The binder, a nanobody, covered a patch of a bacterial cupin domain-containing protein where several polar and charged loops lie beside largely hydrophobic strand residues. All structures here were modeled, and every effect on binding is a prediction drawn from them, not a measurement.

Target sequence: MKYTHLNQQPTTKVSHNSAIDKQTMISSGQIDNLVYFSKACFPPGEIAAGHTHHDMTEVFFIDSGNGEFAINKQIIELTAGSCITIEPGDWHELRNTGDKPLKVTYFGLLTPVNC

Starting nanobody: QVQLQESGGGLVMTGGSLRLSCAVSGRPFSNLIVAWFRQAPGKEREFVSGMLVFSGRTYSADSVKDRFTISRDKTKNTVYLQMNSLKPEDTAVYYCAAVYAGEDTDPESPSDYDYWGQGTQVTVSS

Computed backbone of the complex, before any changes:
Amino acid sequence: MKYTHLNQQPTTKVSHNSAIDKQTMISSGQIDNLVYFSKACFPPGEIAAGHTHHDMTEVFFIDSGNGEFAINKQIIELTAGSCITIEPGDWHELRNTGDKPLKVTYFGLLTPVNC
Amino acid sequence: QVQLQESGGGLVMTGGSLRLSCAVSGRPFSNLIVAWFRQAPGKEREFVSGMLVFSGRTYSADSVKDRFTISRDKTKNTVYLQMNSLKPEDTAVYYCAAVYAGEDTDPESPSDYDYWGQGTQVTVSS
């Protein structure tokens, strides 16, 4: 059994935007296939720039706030309770379109390639 | 934590073949990116070939992608570099390197790798 608390995690920055604080509760190398389990806080108007992962599935859960997920050619509106799975190959960009902080909990899993 | 041990280097004639091995200790092996870098005397360390162990996805420098093949054996926690059609330009110390795959890891950048082997010499003679 392992225990951590969010308040014990150092605050780092999202690599695509240094205005976005991130706290990683579980790092790569601790659980098989898990790349990270993190929480991020997007100030109003901030964007994590669009990118693609080829060997990872990401799951985003919106804790609070409002935003958009631009995924390939679609825009998905986000509210608290929204849950989005980003599959390998999906271009994706997360945007805080609201006037309050957008808080998300998210994790990445290494995804097996079909044999 | 992660330890790497290279083997299989040596002297070979132009056109010959060698297989390098990198035995990896540390868990989980599947979360690692493992790569080979090489350094010739007086030159900078350069990327040769790498692999995300979990998926088997490979990355190779253009100069070697037709001649070198990276592979893995998950039961032995070992990564291999099969080097065919060797040229004198391939003469270098070959290093195995590893890092736990992160959100933004660049598999070709030596600065992104946390764990390094001691190197094995490959010499290709005319």

Numbering runs sequentially along each chain rather than following an antibody scheme. Each trial altered the current lead, initially the starting nanobody, and was compared with it.

## Trial 1: positions 30 and 52

Replacing S with A at position 30 (CDR1) and L with K at position 52 (CDR2) greatly decreased predicted affinity. The binder's S30 had only grazed target L110, while L52 had rested against target D55 and L110. The variant could not be placed reliably. Charge beside L110 may have been costly, but neither replacement was tested alone.

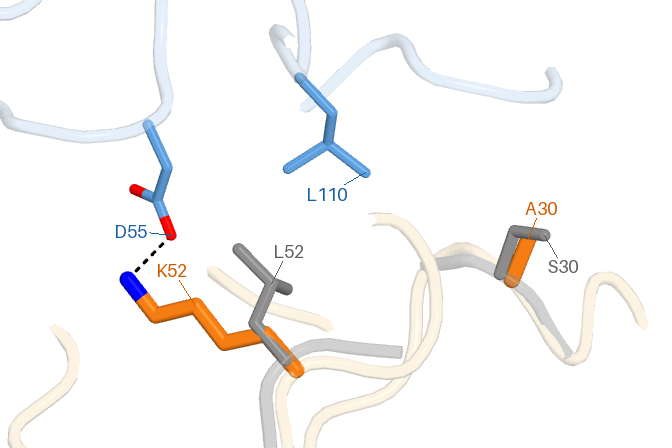
S to A at position 30 and L to K at position 52 near target D55 and L110, with old side chains gray, new ones orange and target residues blue. In every panel, a dashed line is a polar contact in that particular model; the text counts only contacts that most of the models share.

## Trial 2: positions 31 and 57

With N to L at position 31 (CDR1) and R to Y at position 57 (CDR2), modeled affinity came out far behind the current lead. The binder's N31 had hydrogen-bonded to the backbone of target N33 and L34, and R57 had formed a salt bridge with target D55. Neither new side chain could reproduce its predecessor's interaction, which may explain why no dependable pose emerged.

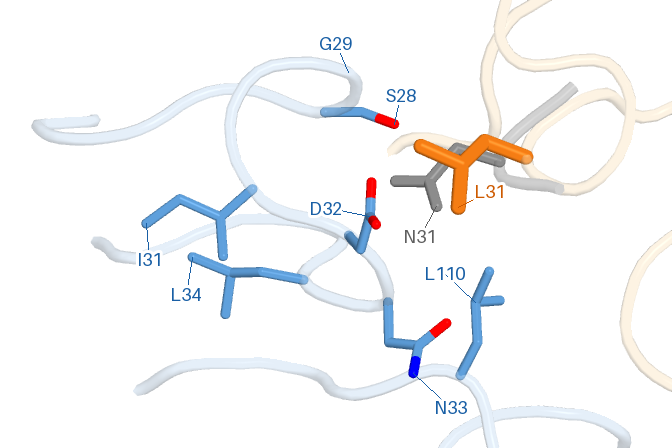
N to L at position 31, beside target D32, N33, L34 and L110.

## Trial 3: position 54

Under F to Q at position 54 (CDR2), predicted affinity went down. The ring had lain against target N33, L110, T111 and P112. The variant's placement was uncertain, but polar glutamine probably substituted poorly for that broad nonpolar face.

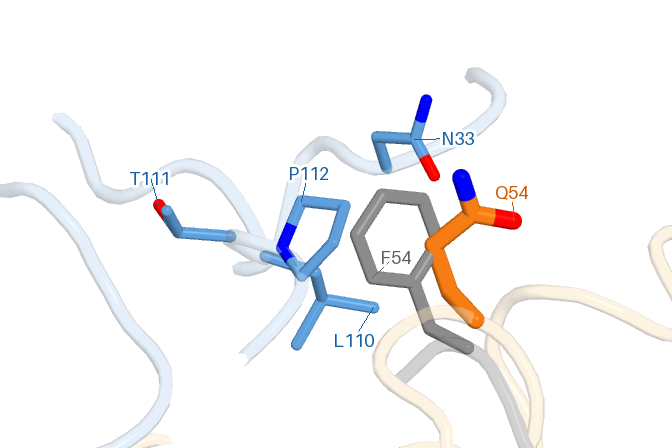
F to Q at position 54, with target N33, L110, T111 and P112.

## Trial 4: positions 31 and 101

N to D at position 31 and A to V at position 101 (CDR3) left predicted affinity about the same, and the current lead stayed. Aspartate kept the backbone hydrogen bond to target N33 but not to L34. Valine reached target L110 but lost alanine's backbone bond to target S28, and binder L52 lost touch with L110. Gains and losses may have cancelled.

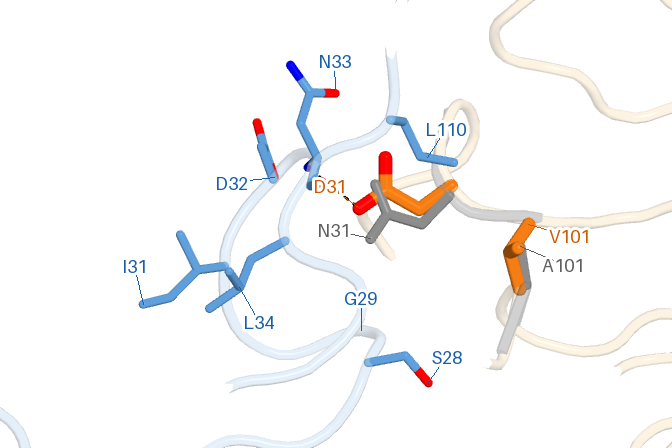
N to D at position 31 and A to V at position 101, near target S28, N33, L34 and L110.

## Trial 5: position 28

The variant with P to S at position 28 (CDR1) came out ahead in predicted affinity and became the current lead. Proline had simply leaned on target G29 and D32. Serine stayed against G29 and hydrogen-bonded to its backbone and to D32, which proline, lacking a donor, could not do. Binder R27 also bonded to the G29 backbone, though it now approached the like-charged target K2.

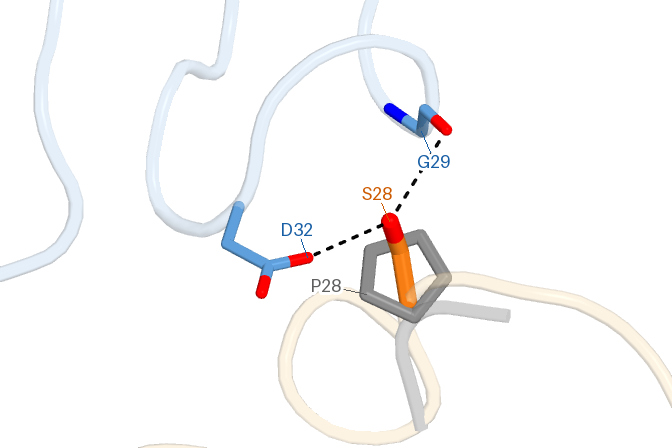
P to S at position 28, beside target G29 and D32.

## Trial 6: positions 27 and 55

With R to D at position 27 (CDR1) and S to R at position 55 (CDR2), computed affinity fell sharply. The binder's R27 had bonded to target G29 near K2, and S55 had just brushed target D55. Both new charges looked complementary, yet no credible complex formed in the model, and the earlier contacts did not explain why.

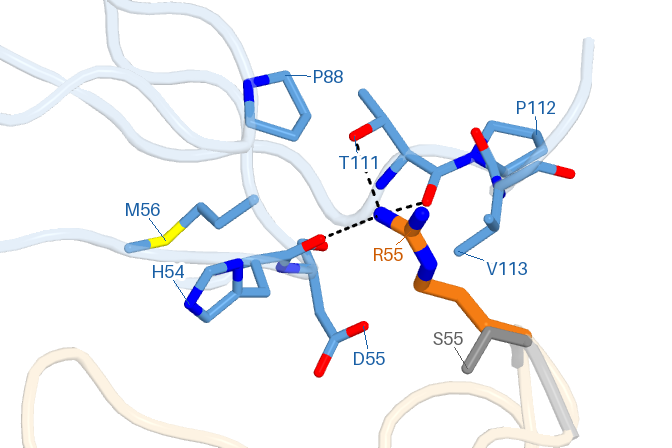
S to R at position 55, with target H54, D55, M56 and P112.

## Trial 7: position 102

G to T at position 102 (CDR3) decreased predicted affinity. Both residues made only glancing contact with target V35, and binder E103 no longer sat close to the like-charged target E58. These contacts did not account for the decline.

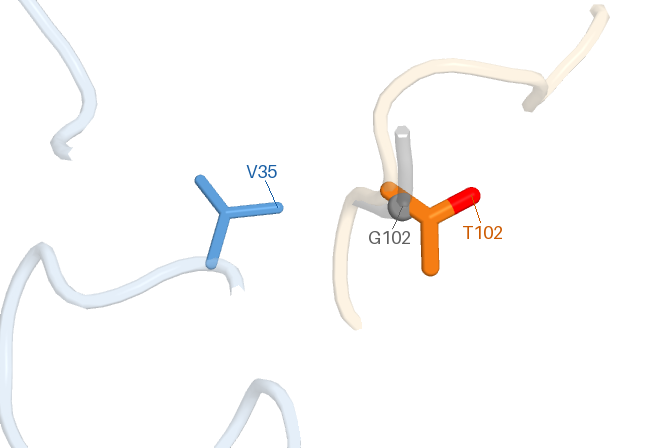
G to T at position 102, near target V35.

## Trial 8: position 52

The variant with L to Y at position 52 trailed the current lead in modeled affinity. Tyrosine still met target D55 but lost leucine's contact with target L110, and binder R27 lost its bond to target G29. The larger ring probably fitted this spot less well.

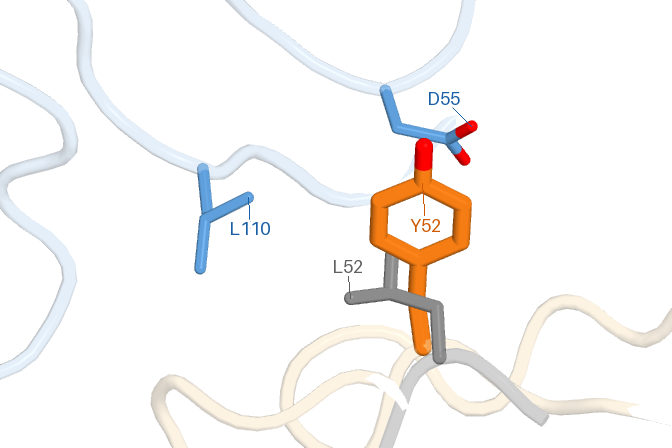
L to Y at position 52, with target D55 and L110.

## Trial 9: positions 28 and 100

Under S to T at position 28 and Y to L at position 100 (CDR3), predicted affinity dropped. Threonine touched target G29 but lacked serine's hydrogen bonds to G29 and D32, and binder R27 lost its G29 bond too. Leucine kept tyrosine's contacts with target S28 and G29, while binder A101 reached target L110. The missing bonds were a plausible cause, though unproven.

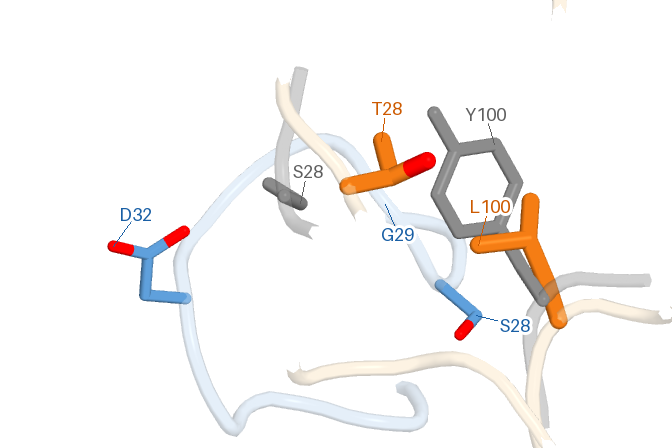
S to T at position 28 and Y to L at position 100, near target S28, G29 and D32.

## Trial 10: positions 31 and 100

N to H at position 31 and Y to K at position 100 greatly reduced expected affinity. The binder's N31 had bonded to the backbone of target N33 and L34, and Y100 had covered target S28 and G29. No trustworthy pose remained. Histidine's bulk, the loss of the tyrosine ring, or both could have been responsible.

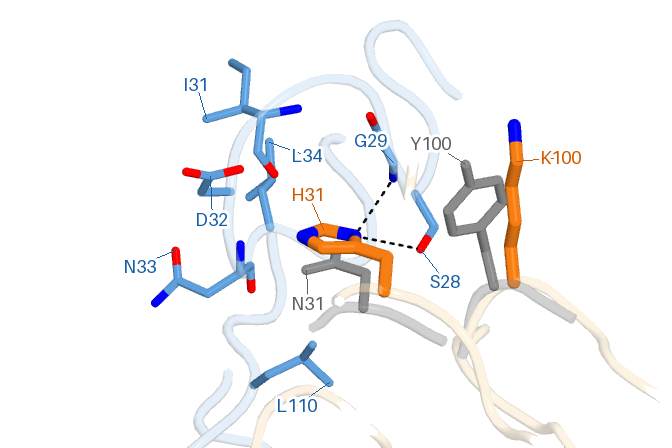
N to H at position 31 and Y to K at position 100, near target S28, G29, N33 and L34.

## Trial 11: positions 52 and 104

With L to N at position 52 and D to S at position 104 (CDR3), predicted affinity came out far behind. The binder's L52 had contacted target D55 and L110, and D104 had hydrogen-bonded to target S15 and H16. The binding mode became uncertain, perhaps because asparagine offered less nonpolar surface and serine less reach.

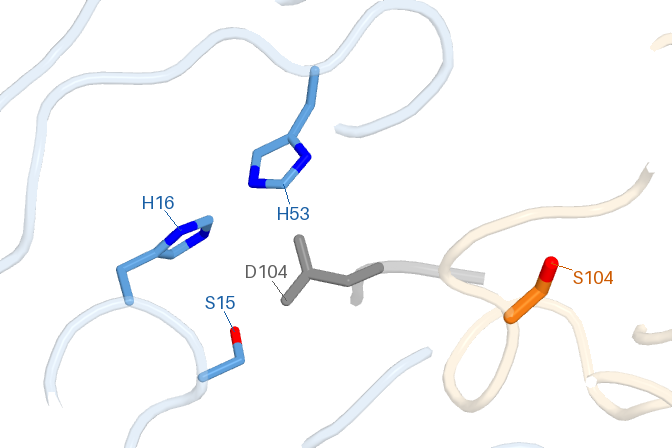
D to S at position 104, overlaid on the earlier design's pose, with target S15, H16 and H53.

## Trial 12: positions 57 and 104

Under R to N at position 57 and D to N at position 104, modeled affinity went down. A hydrogen bond replaced the salt bridge to target D55, and binder N104 held target S15 but not H16. Binder R27 also lost its bond to target G29. Neutral amides appeared to be weaker partners, although the two effects were not separated.

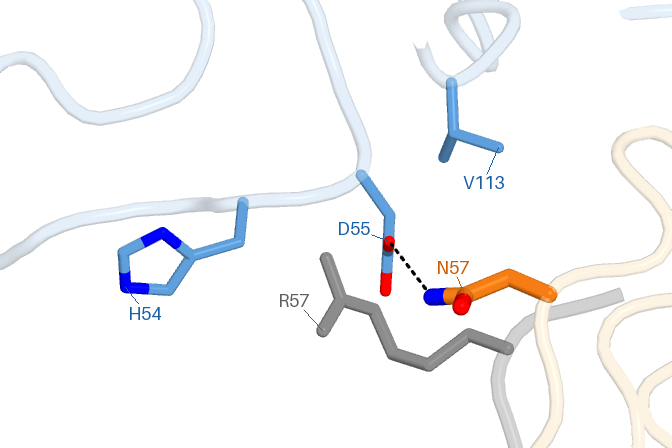
R to N at position 57, with target H54, D55 and V113.

## Trial 13: positions 30 and 101

S to G at position 30 and A to Y at position 101 increased predicted affinity, and both entered the current lead. Glycine, like serine, scarcely met target L110. Tyrosine kept the backbone bond to target S28 and added contact with target V35 and L110, a hydrophobic surface suited to a ring. Binder S55 regained a hydrogen bond to target D55, while E103 left target Y36. The ring was a likely contributor, but was not tested alone.

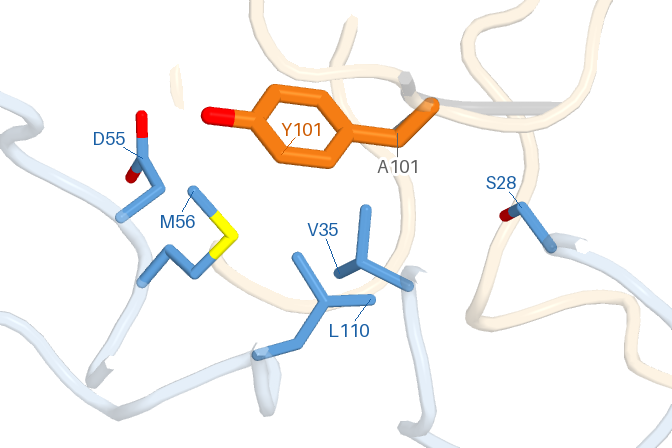
A to Y at position 101, with target S28, V35 and L110.

## Trial 14: positions 28 and 100

The variant with S to N at position 28 and Y to S at position 100 fell far behind in predicted affinity. The binder's S28 had bonded to target G29 and D32, and Y100 had lain over target S28 and G29. The model found no convincing placement, possibly because both replacements disturbed the hold on one target loop.

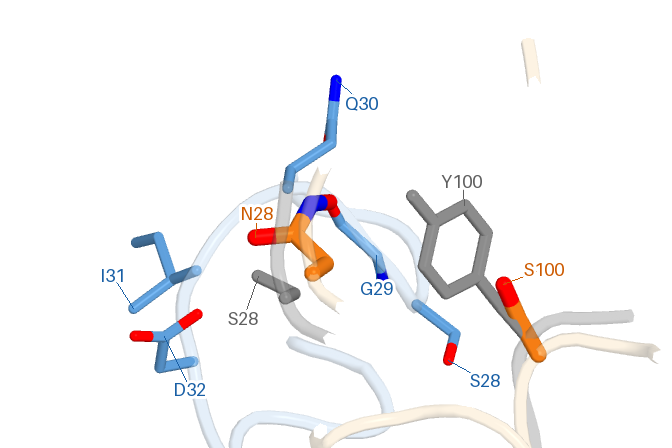
S to N at position 28 and Y to S at position 100, beside target S28, G29 and D32.

## Trial 15: positions 102 and 103

With G to T at position 102 and E to P at position 103 (CDR3), predicted affinity went up, and both were kept. Threonine only skimmed target S28 and V35. Glutamate had touched target H53 near the like-charged E58, whereas proline removed that repulsion and nestled against target Y36, H53 and M56. Threonine alone had fared worse in trial 7, which pointed to proline, though the current lead had changed since then.

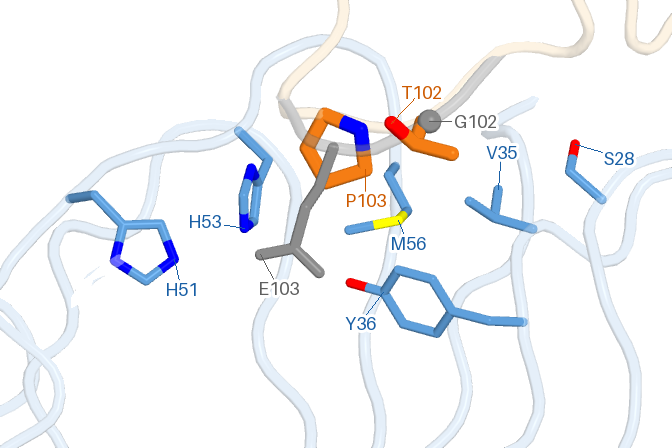
G to T at position 102 and E to P at position 103, with target V35, Y36, H53 and M56.

## What the predictions favored

The trial 15 design was the best overall, with a confidently modeled interface and predicted affinity far above the start. It carried S28, G30, Y101, T102 and P103.

Final nanobody: QVQLQESGGGLVMTGGSLRLSCAVSGRSFGNLIVAWFRQAPGKEREFVSGMLVFSGRTYSADSVKDRFTISRDKTKNTVYLQMNSLKPEDTAVYYCAAVYYTPDTDPESPSDYDYWGQGTQVTVSS

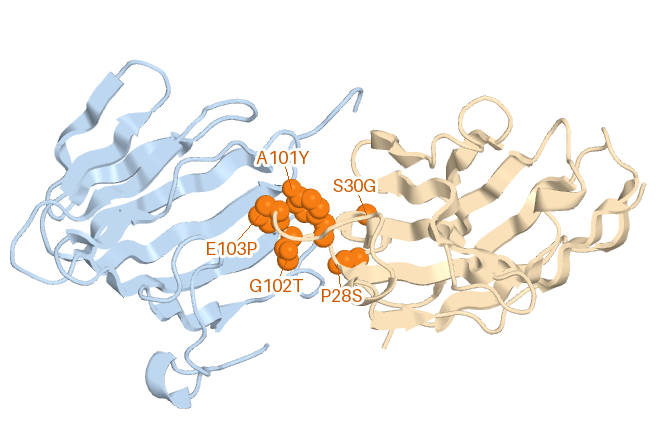
The final complex, with the target pale blue, the binder pale orange and side chains differing from the start as orange spheres.

The predictions favored nonpolar cover around target L110, supplied by binder L52, F54 and Y101, and an uncharged residue such as binder P103 against target Y36, H53 and M56. Along the target loop from S28 to L34, they favored small hydrogen-bonding side chains, serine at binder position 28 and asparagine at 31, with Y100 alongside. Binder R57 suited target D55, and binder D104 suited target S15.

Much of this evidence came from paired replacements. With that caution, the predictions argued against polar substitutes at binder positions 52 and 54, bulkier residues at 28 and 31, giving up the ring at 100, neutralizing 57 and 104 together, and placing an acid near target E58.